Biochemist: An aspartate on a loop of our target, a DUF2750 domain-containing protein, is cradled by the nanobody's CDR2. Here are the chains, each numbered sequentially rather than by an antibody scheme.

Target: MELQAKEIEAMSKKGSKDRYIYCIKRIVDSEQAWVLDDDGFALCGQNGSDKEVIMLWSAREYAANCAFDDWKDYKPKALSLDYLMNEFLPDLSKEQILVGIFPVPTLCDTPVVDAKDLLRDLEHICSEYF

Starting nanobody: QVQLQESGGGLVQAGGSLRLSCAASGRTSSLYLMGWFRQAPGKEREFVAAVTYLGKYIYYADSVKGRFTISRDNAKNTVFLQMNSLKPEDTAVYYCAGASFKRSSLAPSSFAYWGKGTQVTVSS

Modelled complex:
């Protein structure tokens, strides 16, 4: 709890791009990402767009911190890095769903990217680690 | 790539029953929402029923509630539509539809995968 609060405070002082890069590096390092699930993944709208957004976190606790209000019945679910890259992101791209990276309840500038762009960035990081 | 194939359509008298099946092939593990739409001649495609992967959420159009039952067998990658108490108004081409994600609406645009359709004709 205290480490999560200190990490969130540090993240709140970084620009949106820095939070994005941090999160995706943690996903590769841990070989998993987290979403909110209730027999279907949580989605939300984006102002000024027809596209919906799915939120992705680097750790279970960060996803769980966002399971309130409309998402109160949702639970964190792990996606393996392999599934994320080979099935999940391609499916998001096909259905034109965007990805929000590391939403924090106290911040309003969550990075949002195309699934193809996220996949490309993950492939690049994986090539550096493996 | 997901392919959907409907079966079980045909001609039936009003008050009768039919059971539609939709077999999914390919990357079927990505189909979290499966369902049925129908399109009568001269009309827009309309939602009939849908079910989530674990069956926790099940949706029906008001016009079929109490008469139709959707179910899903994930081991066979198949979704079923049991249609009872059929009326001539139920005459349409029935389309199996699938989505990897549960969208906020149940419009045709919310579904990424479609079967070719199967004809259901209900005679009076």
């Amino acid at each position: 709890m205290e480490l999560q609060a200190k990490e969130i405070e540090a993240m709140s002082k970084k620009g949106s791009k820095d939070r994005y890069i941090y999160c995706i590096k943690r996903i590769v390092d841990s070989e998993q990402a987290w979403v909110l699930d209730d027999d279907g993944f949580a989605l939300c709208g984006q102002n000024g767009s027809d596209k919906e957004v799915i939120m992705l976190w680097s750790a279970r606790e960060y996803a769980a911190n966002c399971a309130f209000d409309d998402w109160k019945d949702y639970k964190p679910k792990a996606l393996s890095l392999d599934y994320l890259m080979n099935e999940f992101l391609p499916d998001l791209s096909k259905e034109q769903i965007l990805v929000g990276i590391f939403p924090v309840p106290t911040l309003c500038d969550t990075p949002v990217v195309d699934a193809k762009d996220l996949l490309r960035d993950l492939e690049h990081i994986c090539s550096e680690y493996f | 790539q997901v392919q959907l194939q409907e079966s079980g359509g045909g001609l039936v008298q009003a008050g009768g029953s039919l059971r539609l099946s939709c077999a999914a092939s390919g990357r079927t593990s990505s189909l979290y929402l499966m369902g049925w739409f129908r399109q009568a001649p001269g009309k827009e495609r309309e939602f009939v029923a849908a079910v989530t992967y674990l069956g926790k959420y099940i949706y029906y159009a008001d016009s079929v509630k109490g008469r139709f039952t959707i179910s899903r067998d994930n081991a066979k990658n198949t979704v079923f539509l049991q249609m009872n108490s059929l009326k001539p108004e139920d005459t349409a081409v029935y389309y199996c539809a699938g989505a990897s994600f549960k969208r906020s609406s149940l419009a045709p645009s919310s579904f990424a995968y479609w079967g070719k359709g199967t004809q259901v004709t209900v005679s009076s």

Structural biologist: That is target Asp39. Every structure and binding outcome here comes from computation, not experiment. Each candidate carries mutations in the nanobody and is compared with the template, the best design so far.

Biochemist: Take Y53F+G55D. Both original residues hydrogen-bond to target Asp39 through their backbones. I claim candidate and template bind about equally. True or false?

Structural biologist: True, as predicted, so the template stays. Both bonds survive, presumably because they need no particular side chain.

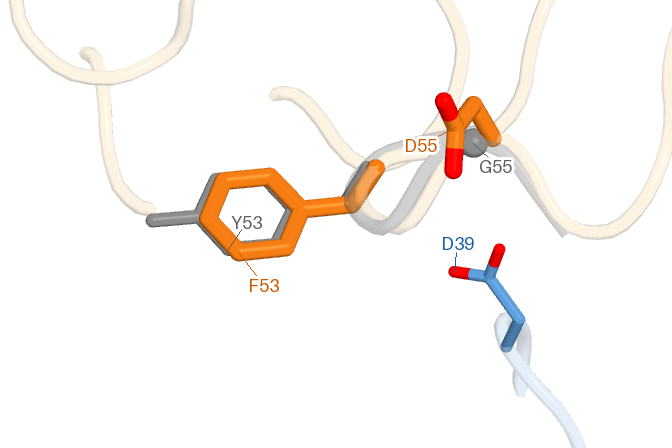
Y53F+G55D beside target Asp39, with old side chains gray, new ones orange and target residues blue. Dashes in these pictures mark polar contacts in a single prediction; only those that persist from model to model count as bonds in the text.

Biochemist: Y53H+F101S also replaces CDR3's Phe101, which nestles among target Phe41, Phe88, Asp91, Leu92, Glu95 and Ile97. Would it outcompete the template?

Structural biologist: No, it is predicted to lose. His53 keeps the backbone bond, but Ser101 offers only a hydrogen bond to target Phe41's backbone. Vacating that largely hydrophobic pocket is the likelier cost.

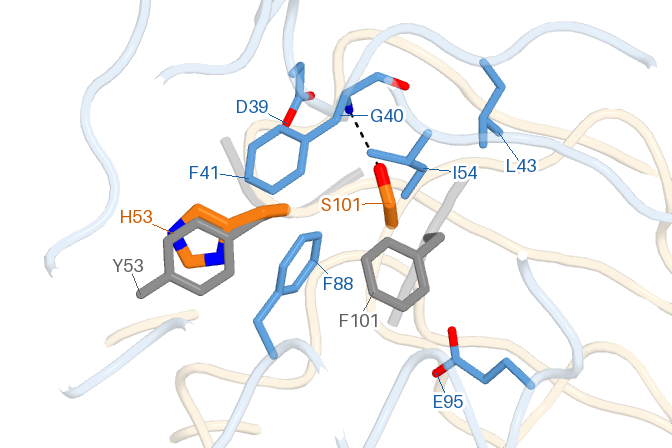
Y53H+F101S with target Asp39, Phe41, Phe88 and Glu95.

Biochemist: In CDR1, Tyr32 rests on target Phe41, while CDR2's Ile58 has no lasting contact. What happens to binding with Y32R+I58T?

Structural biologist: Predicted binding goes up, and this becomes the template. The contacts don't explain it: Arg32 lies near target Lys77, a like charge, and Thr58 stays clear of the target.

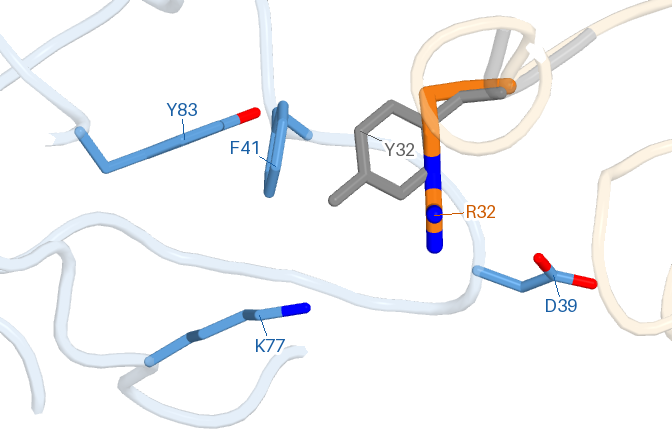
Y32R with target Asp39, Phe41, Lys77 and Tyr83.

Biochemist: Ser30 grazes target Asp91, and Lys102 now just brushes target Leu43. Is it true that S30F+K102Y binds about like the template?

Structural biologist: False; it is modelled to bind far worse. Phe30 meets target Tyr83, while Tyr102 still only skims Leu43. Losing a positive charge beside this acidic surface may hurt, but either mutation could be responsible.

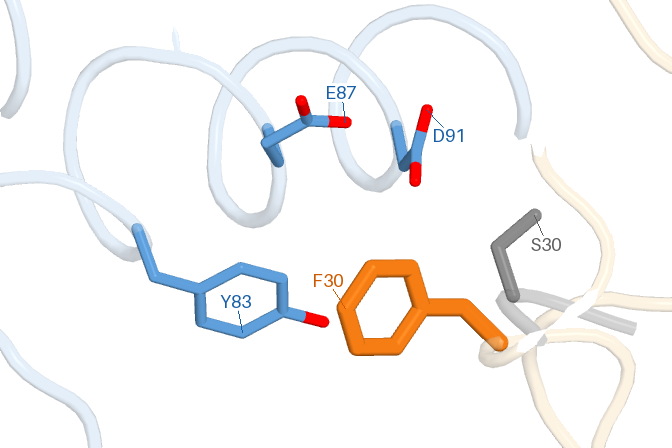
S30F with target Tyr83, Glu87 and Asp91.

Biochemist: Arg27 forms salt bridges with target Glu87 and Asp91, and Thr52 sits against target Asp39, hydrogen-bonding to it. Would R27S+T52R beat the template?

Structural biologist: No, it is expected to lose badly. Ser27 hardly reaches Glu87, and Arg52 bonds to Asp39's backbone instead. The lost salt bridges and the added bulk are both plausible causes.

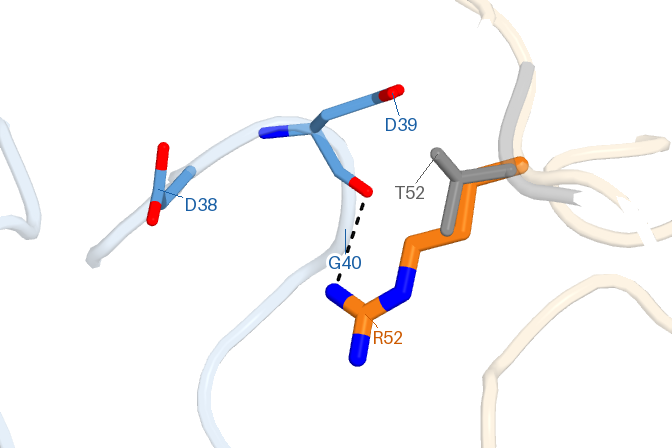
T52R with target Asp38, Asp39 and Gly40.

Biochemist: What does T52S alone do, at that same contact with target Asp39?

Structural biologist: Predicted binding stays put, as does the template. Serine keeps both the hydrogen bond and the close contact, so threonine's methyl seems dispensable.

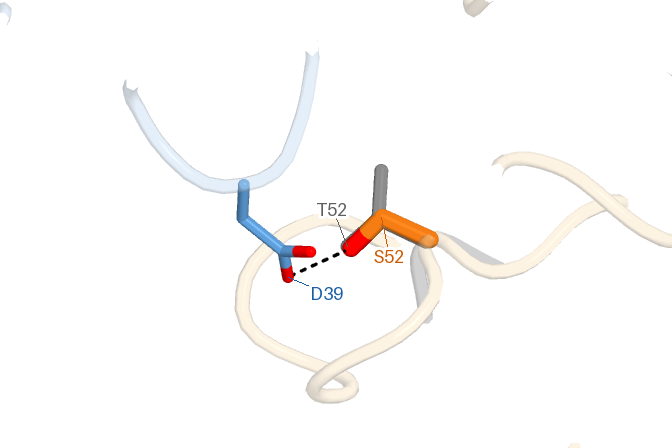
T52S beside target Asp39.

Biochemist: T52I+F101L changes both that Asp39 partner and the ring in the target's pocket. My claim is that binding is about equal.

Structural biologist: False; the prediction is far worse, with no reliable placement of the nanobody, so there are no contacts to read. Isoleucine lacks a hydroxyl and leucine is smaller than phenylalanine, and either could matter.

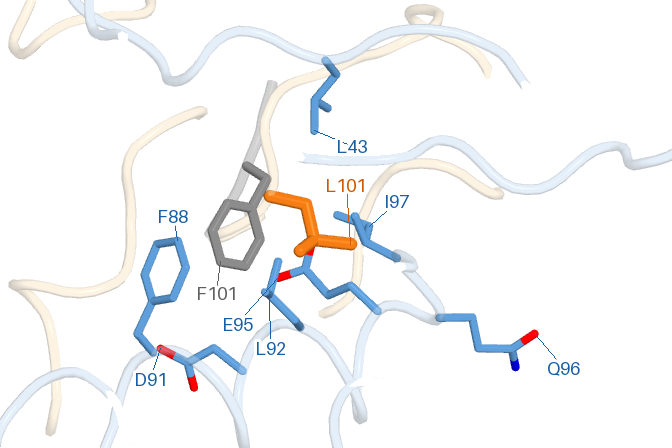
F101L laid onto the template's pose, with target Leu43, Phe88, Leu92 and Ile97.

Biochemist: Tyr57 hydrogen-bonds to target Asp38 and lies along it and Asp39, which Thr52 also holds. Would T52G+Y57N win out?

Structural biologist: No, it is predicted to fall behind. Gly52 scarcely meets Asp39. Asn57 finds hydrogen bonds to the loop but no longer lies against Asp38. Together they probably enclose the loop less snugly.

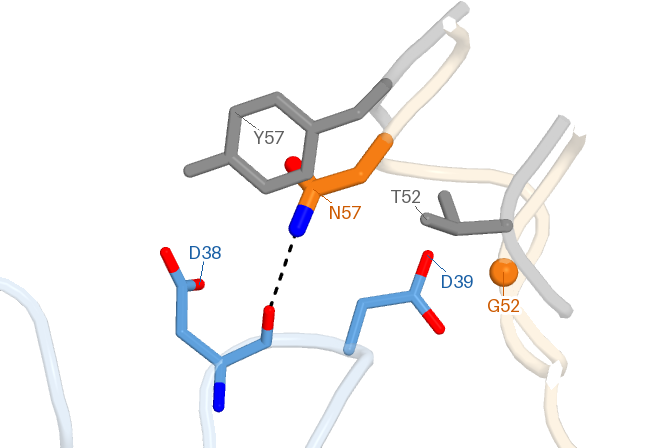
T52G+Y57N with target Asp38 and Asp39.

Biochemist: Lys56 pairs with target Asp38's charge and touches Asp39, bonding to it by the backbone; Lys102 brushes target Leu43. What happens with K56A+K102W?

Structural biologist: Modelled binding drops sharply, and no trustworthy pose emerges. Removing both lysines plausibly weakens attraction to the acidic site, though tryptophan's bulk could contribute.

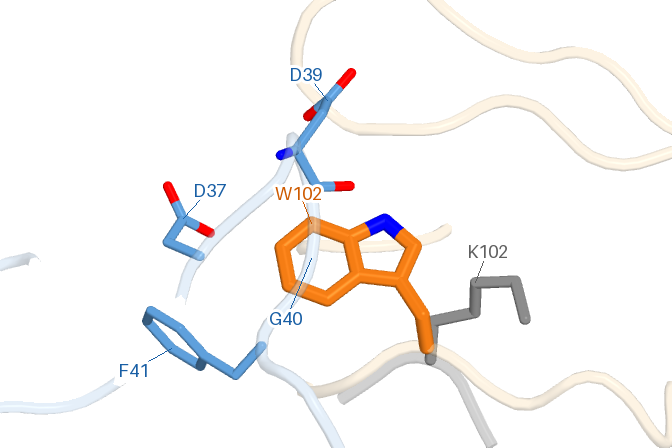
K102W laid onto the template's pose, with target Asp37, Asp39, Gly40 and Phe41.

Biochemist: Leu54, like Thr52, leans on target Asp39, and bonds to it through the backbone. T52S+L54R matches the template: true or false?

Structural biologist: True, by prediction, and the template stands. The Asp39 contacts persist. Arg54 also approaches target Lys77, which may offset any benefit from its charge.

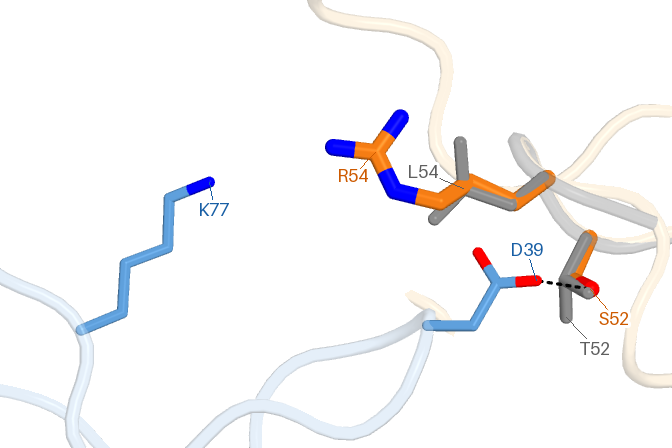
T52S+L54R with target Asp39 and Lys77.

Biochemist: Phe101 touches target Phe41, Phe88, Asp91, Leu92 and Ile97 in this template. Would F101L alone outcompete it?

Structural biologist: No, it is expected to bind worse. Leucine keeps Phe41, Leu92 and Ile97 and adds target Leu43, but loses Phe88 and Asp91. The ring apparently spans the pocket better. This setback is milder than with T52I+F101L, suggesting that Ile52 does harm too.

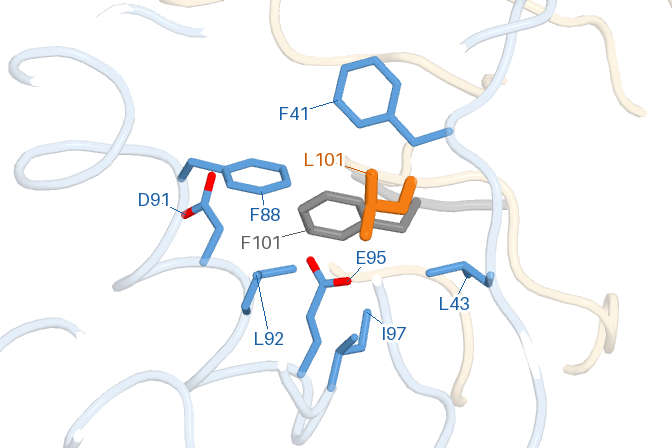
F101L with target Phe41, Leu43, Phe88, Asp91, Leu92 and Ile97.

Biochemist: Ala99 in CDR3 only grazes target Glu95. Where does binding go with A99S?

Structural biologist: Up, in the prediction, making this the template. The new hydroxyl hydrogen-bonds to Glu95. Lys102 also settles against target Asp39 and Gly40 and bonds to Asp38's backbone, while Arg103 gives up some contacts. The gain may reflect both the new bond and this rearrangement.

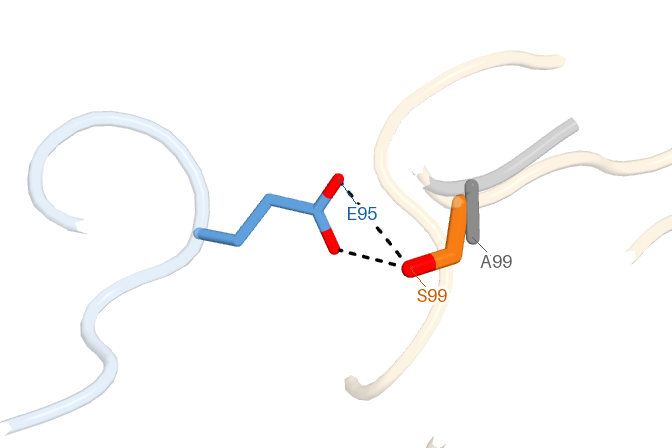
A99S beside target Glu95.

Biochemist: L54N+A107G replaces the leucine against target Asp39 and an alanine with no persistent contact. Am I right that it binds about equally?

Structural biologist: Yes, as modelled, so we keep the template. Asn54 adds a hydrogen bond to Asp39, but Tyr53 loses its own, perhaps an even trade. Gly107 stays off the target.

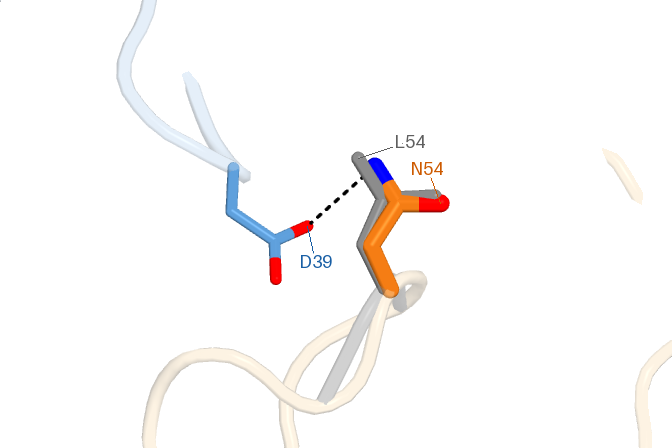
L54N beside target Asp39.

Biochemist: Tyr53 makes its backbone bond to target Asp39, and Ser104 bonds to target Glu52 through both backbone and side chain. Would Y53K+S104I outcompete the template?

Structural biologist: Yes, it is predicted to, and it becomes the template. Both backbone bonds remain. Ile104 fits against target Leu43, Cys44 and Glu52, and Ser105 gains a backbone bond to Glu52. Covering nonpolar surface plausibly outweighs the lost hydroxyl, though Lys53's charge could share the credit.

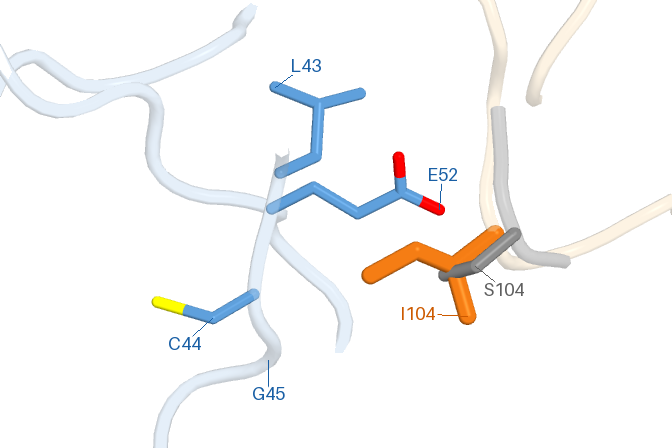
S104I with target Leu43, Cys44, Gly45 and Glu52.

Biochemist: Ser99 bonds to target Glu95. Lys102 now bonds to target Tyr74 and Asp38's backbone, lying across Asp39 and Gly40. What happens with S99A+K102F?

Structural biologist: Computed binding falls steeply. Ala99 loses Glu95, and Phe102 merely skims target Phe41 and Leu43. Neither side chain can hydrogen-bond, which probably explains the drop.

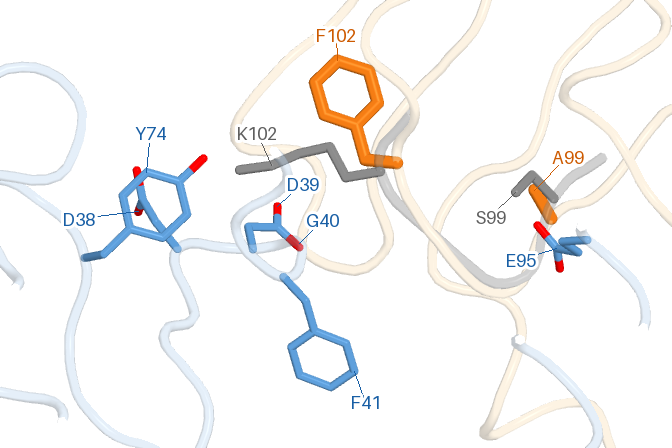
S99A+K102F with target Asp38, Asp39, Gly40, Tyr74 and Glu95.

Biochemist: Beside Ser99 and its bond to target Glu95, Ser100 touches target Asp91 and bonds to Glu95 by the backbone. S99R+S100K leaves binding about level: true or false?

Structural biologist: False; it is predicted to be far worse. Arg99 does form salt bridges with target Glu52 and Glu95, and Lys100 with Asp91. But Arg32 loses contact with target Phe41, and Tyr57 and Lys102 with Asp39. The long side chains may push the nanobody out of position.

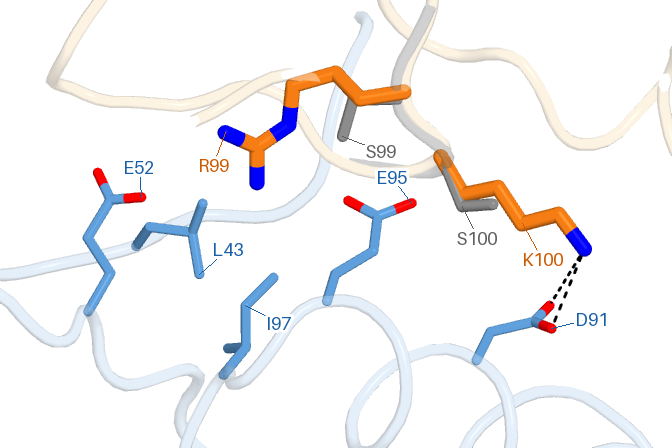
S99R+S100K with target Glu52, Asp91 and Glu95.

Biochemist: Tyr57 covers target Asp38 and Asp39 and hydrogen-bonds to the former. Would Y57F outcompete the template?

Structural biologist: Probably not; they are predicted to be evenly matched, and the template stays. The hydrogen bond goes but the ring still covers both aspartates, so it seems to matter more than the hydroxyl.

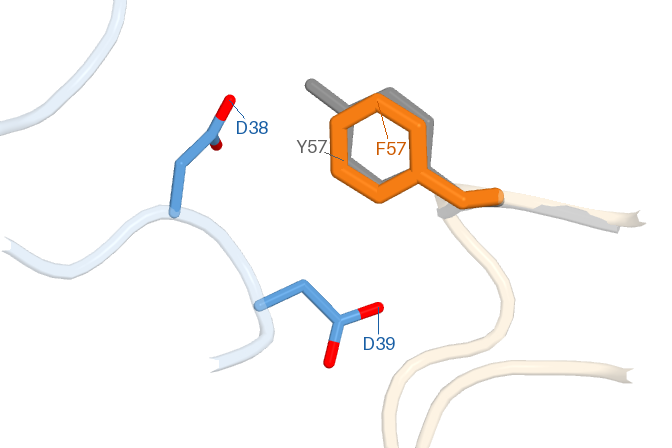
Y57F with target Asp38 and Asp39.

Biochemist: Which design comes out best overall?

Structural biologist: The one carrying Y32R+Y53K+I58T+A99S+S104I. It is predicted to bind far better than the start, with a confidently modelled interface.

Its sequence: QVQLQESGGGLVQAGGSLRLSCAASGRTSSLRLMGWFRQAPGKEREFVAAVTKLGKYTYYADSVKGRFTISRDNAKNTVFLQMNSLKPEDTAVYYCAGSSFKRISLAPSSFAYWGKGTQVTVSS

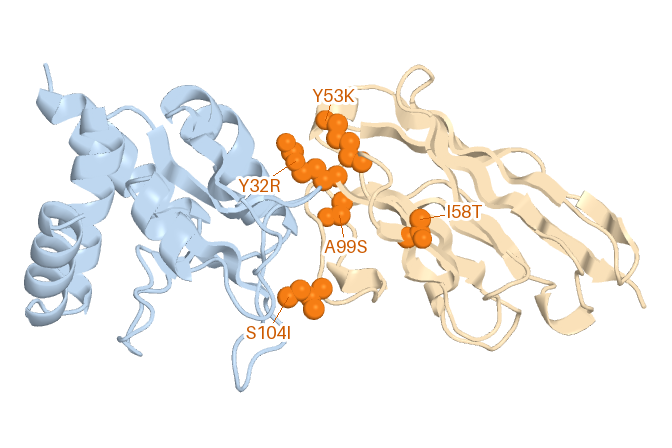
The whole final complex, with the target pale blue, the nanobody pale orange and side chains that differ from the start as orange spheres.

Biochemist: So what does this target want from a binder?

Structural biologist: The predictions favor a CDR2 that wraps the target's Asp38 and Asp39 with backbone hydrogen bonds, a small hydroxyl side chain at nanobody position 52 and a ring at 57. Positions 53 to 55 look more forgiving.

In CDR3, they favor Phe101 in the pocket lined by target Phe41, Phe88, Leu92 and Ile97, and Ser99 reaching target Glu95. Ile104 against target Leu43 and Cys44 belongs to the best design, although its benefit is never isolated.

Positive charges face the target's acidic patches: Arg27 at Glu87 and Asp91, Lys56 at Asp38, Lys102 along the aspartate loop, and Arg103 at Glu52 and Glu95. The evidence for these is indirect, coming from paired mutations or, for Arg103, contacts alone.

The predictions argue against shrinking Phe101 and, from paired mutations, against bulk at 52, aromatics at 102, or long basic residues at 99 and 100 together. Extra salt bridges seem to be no help if they spoil the fit.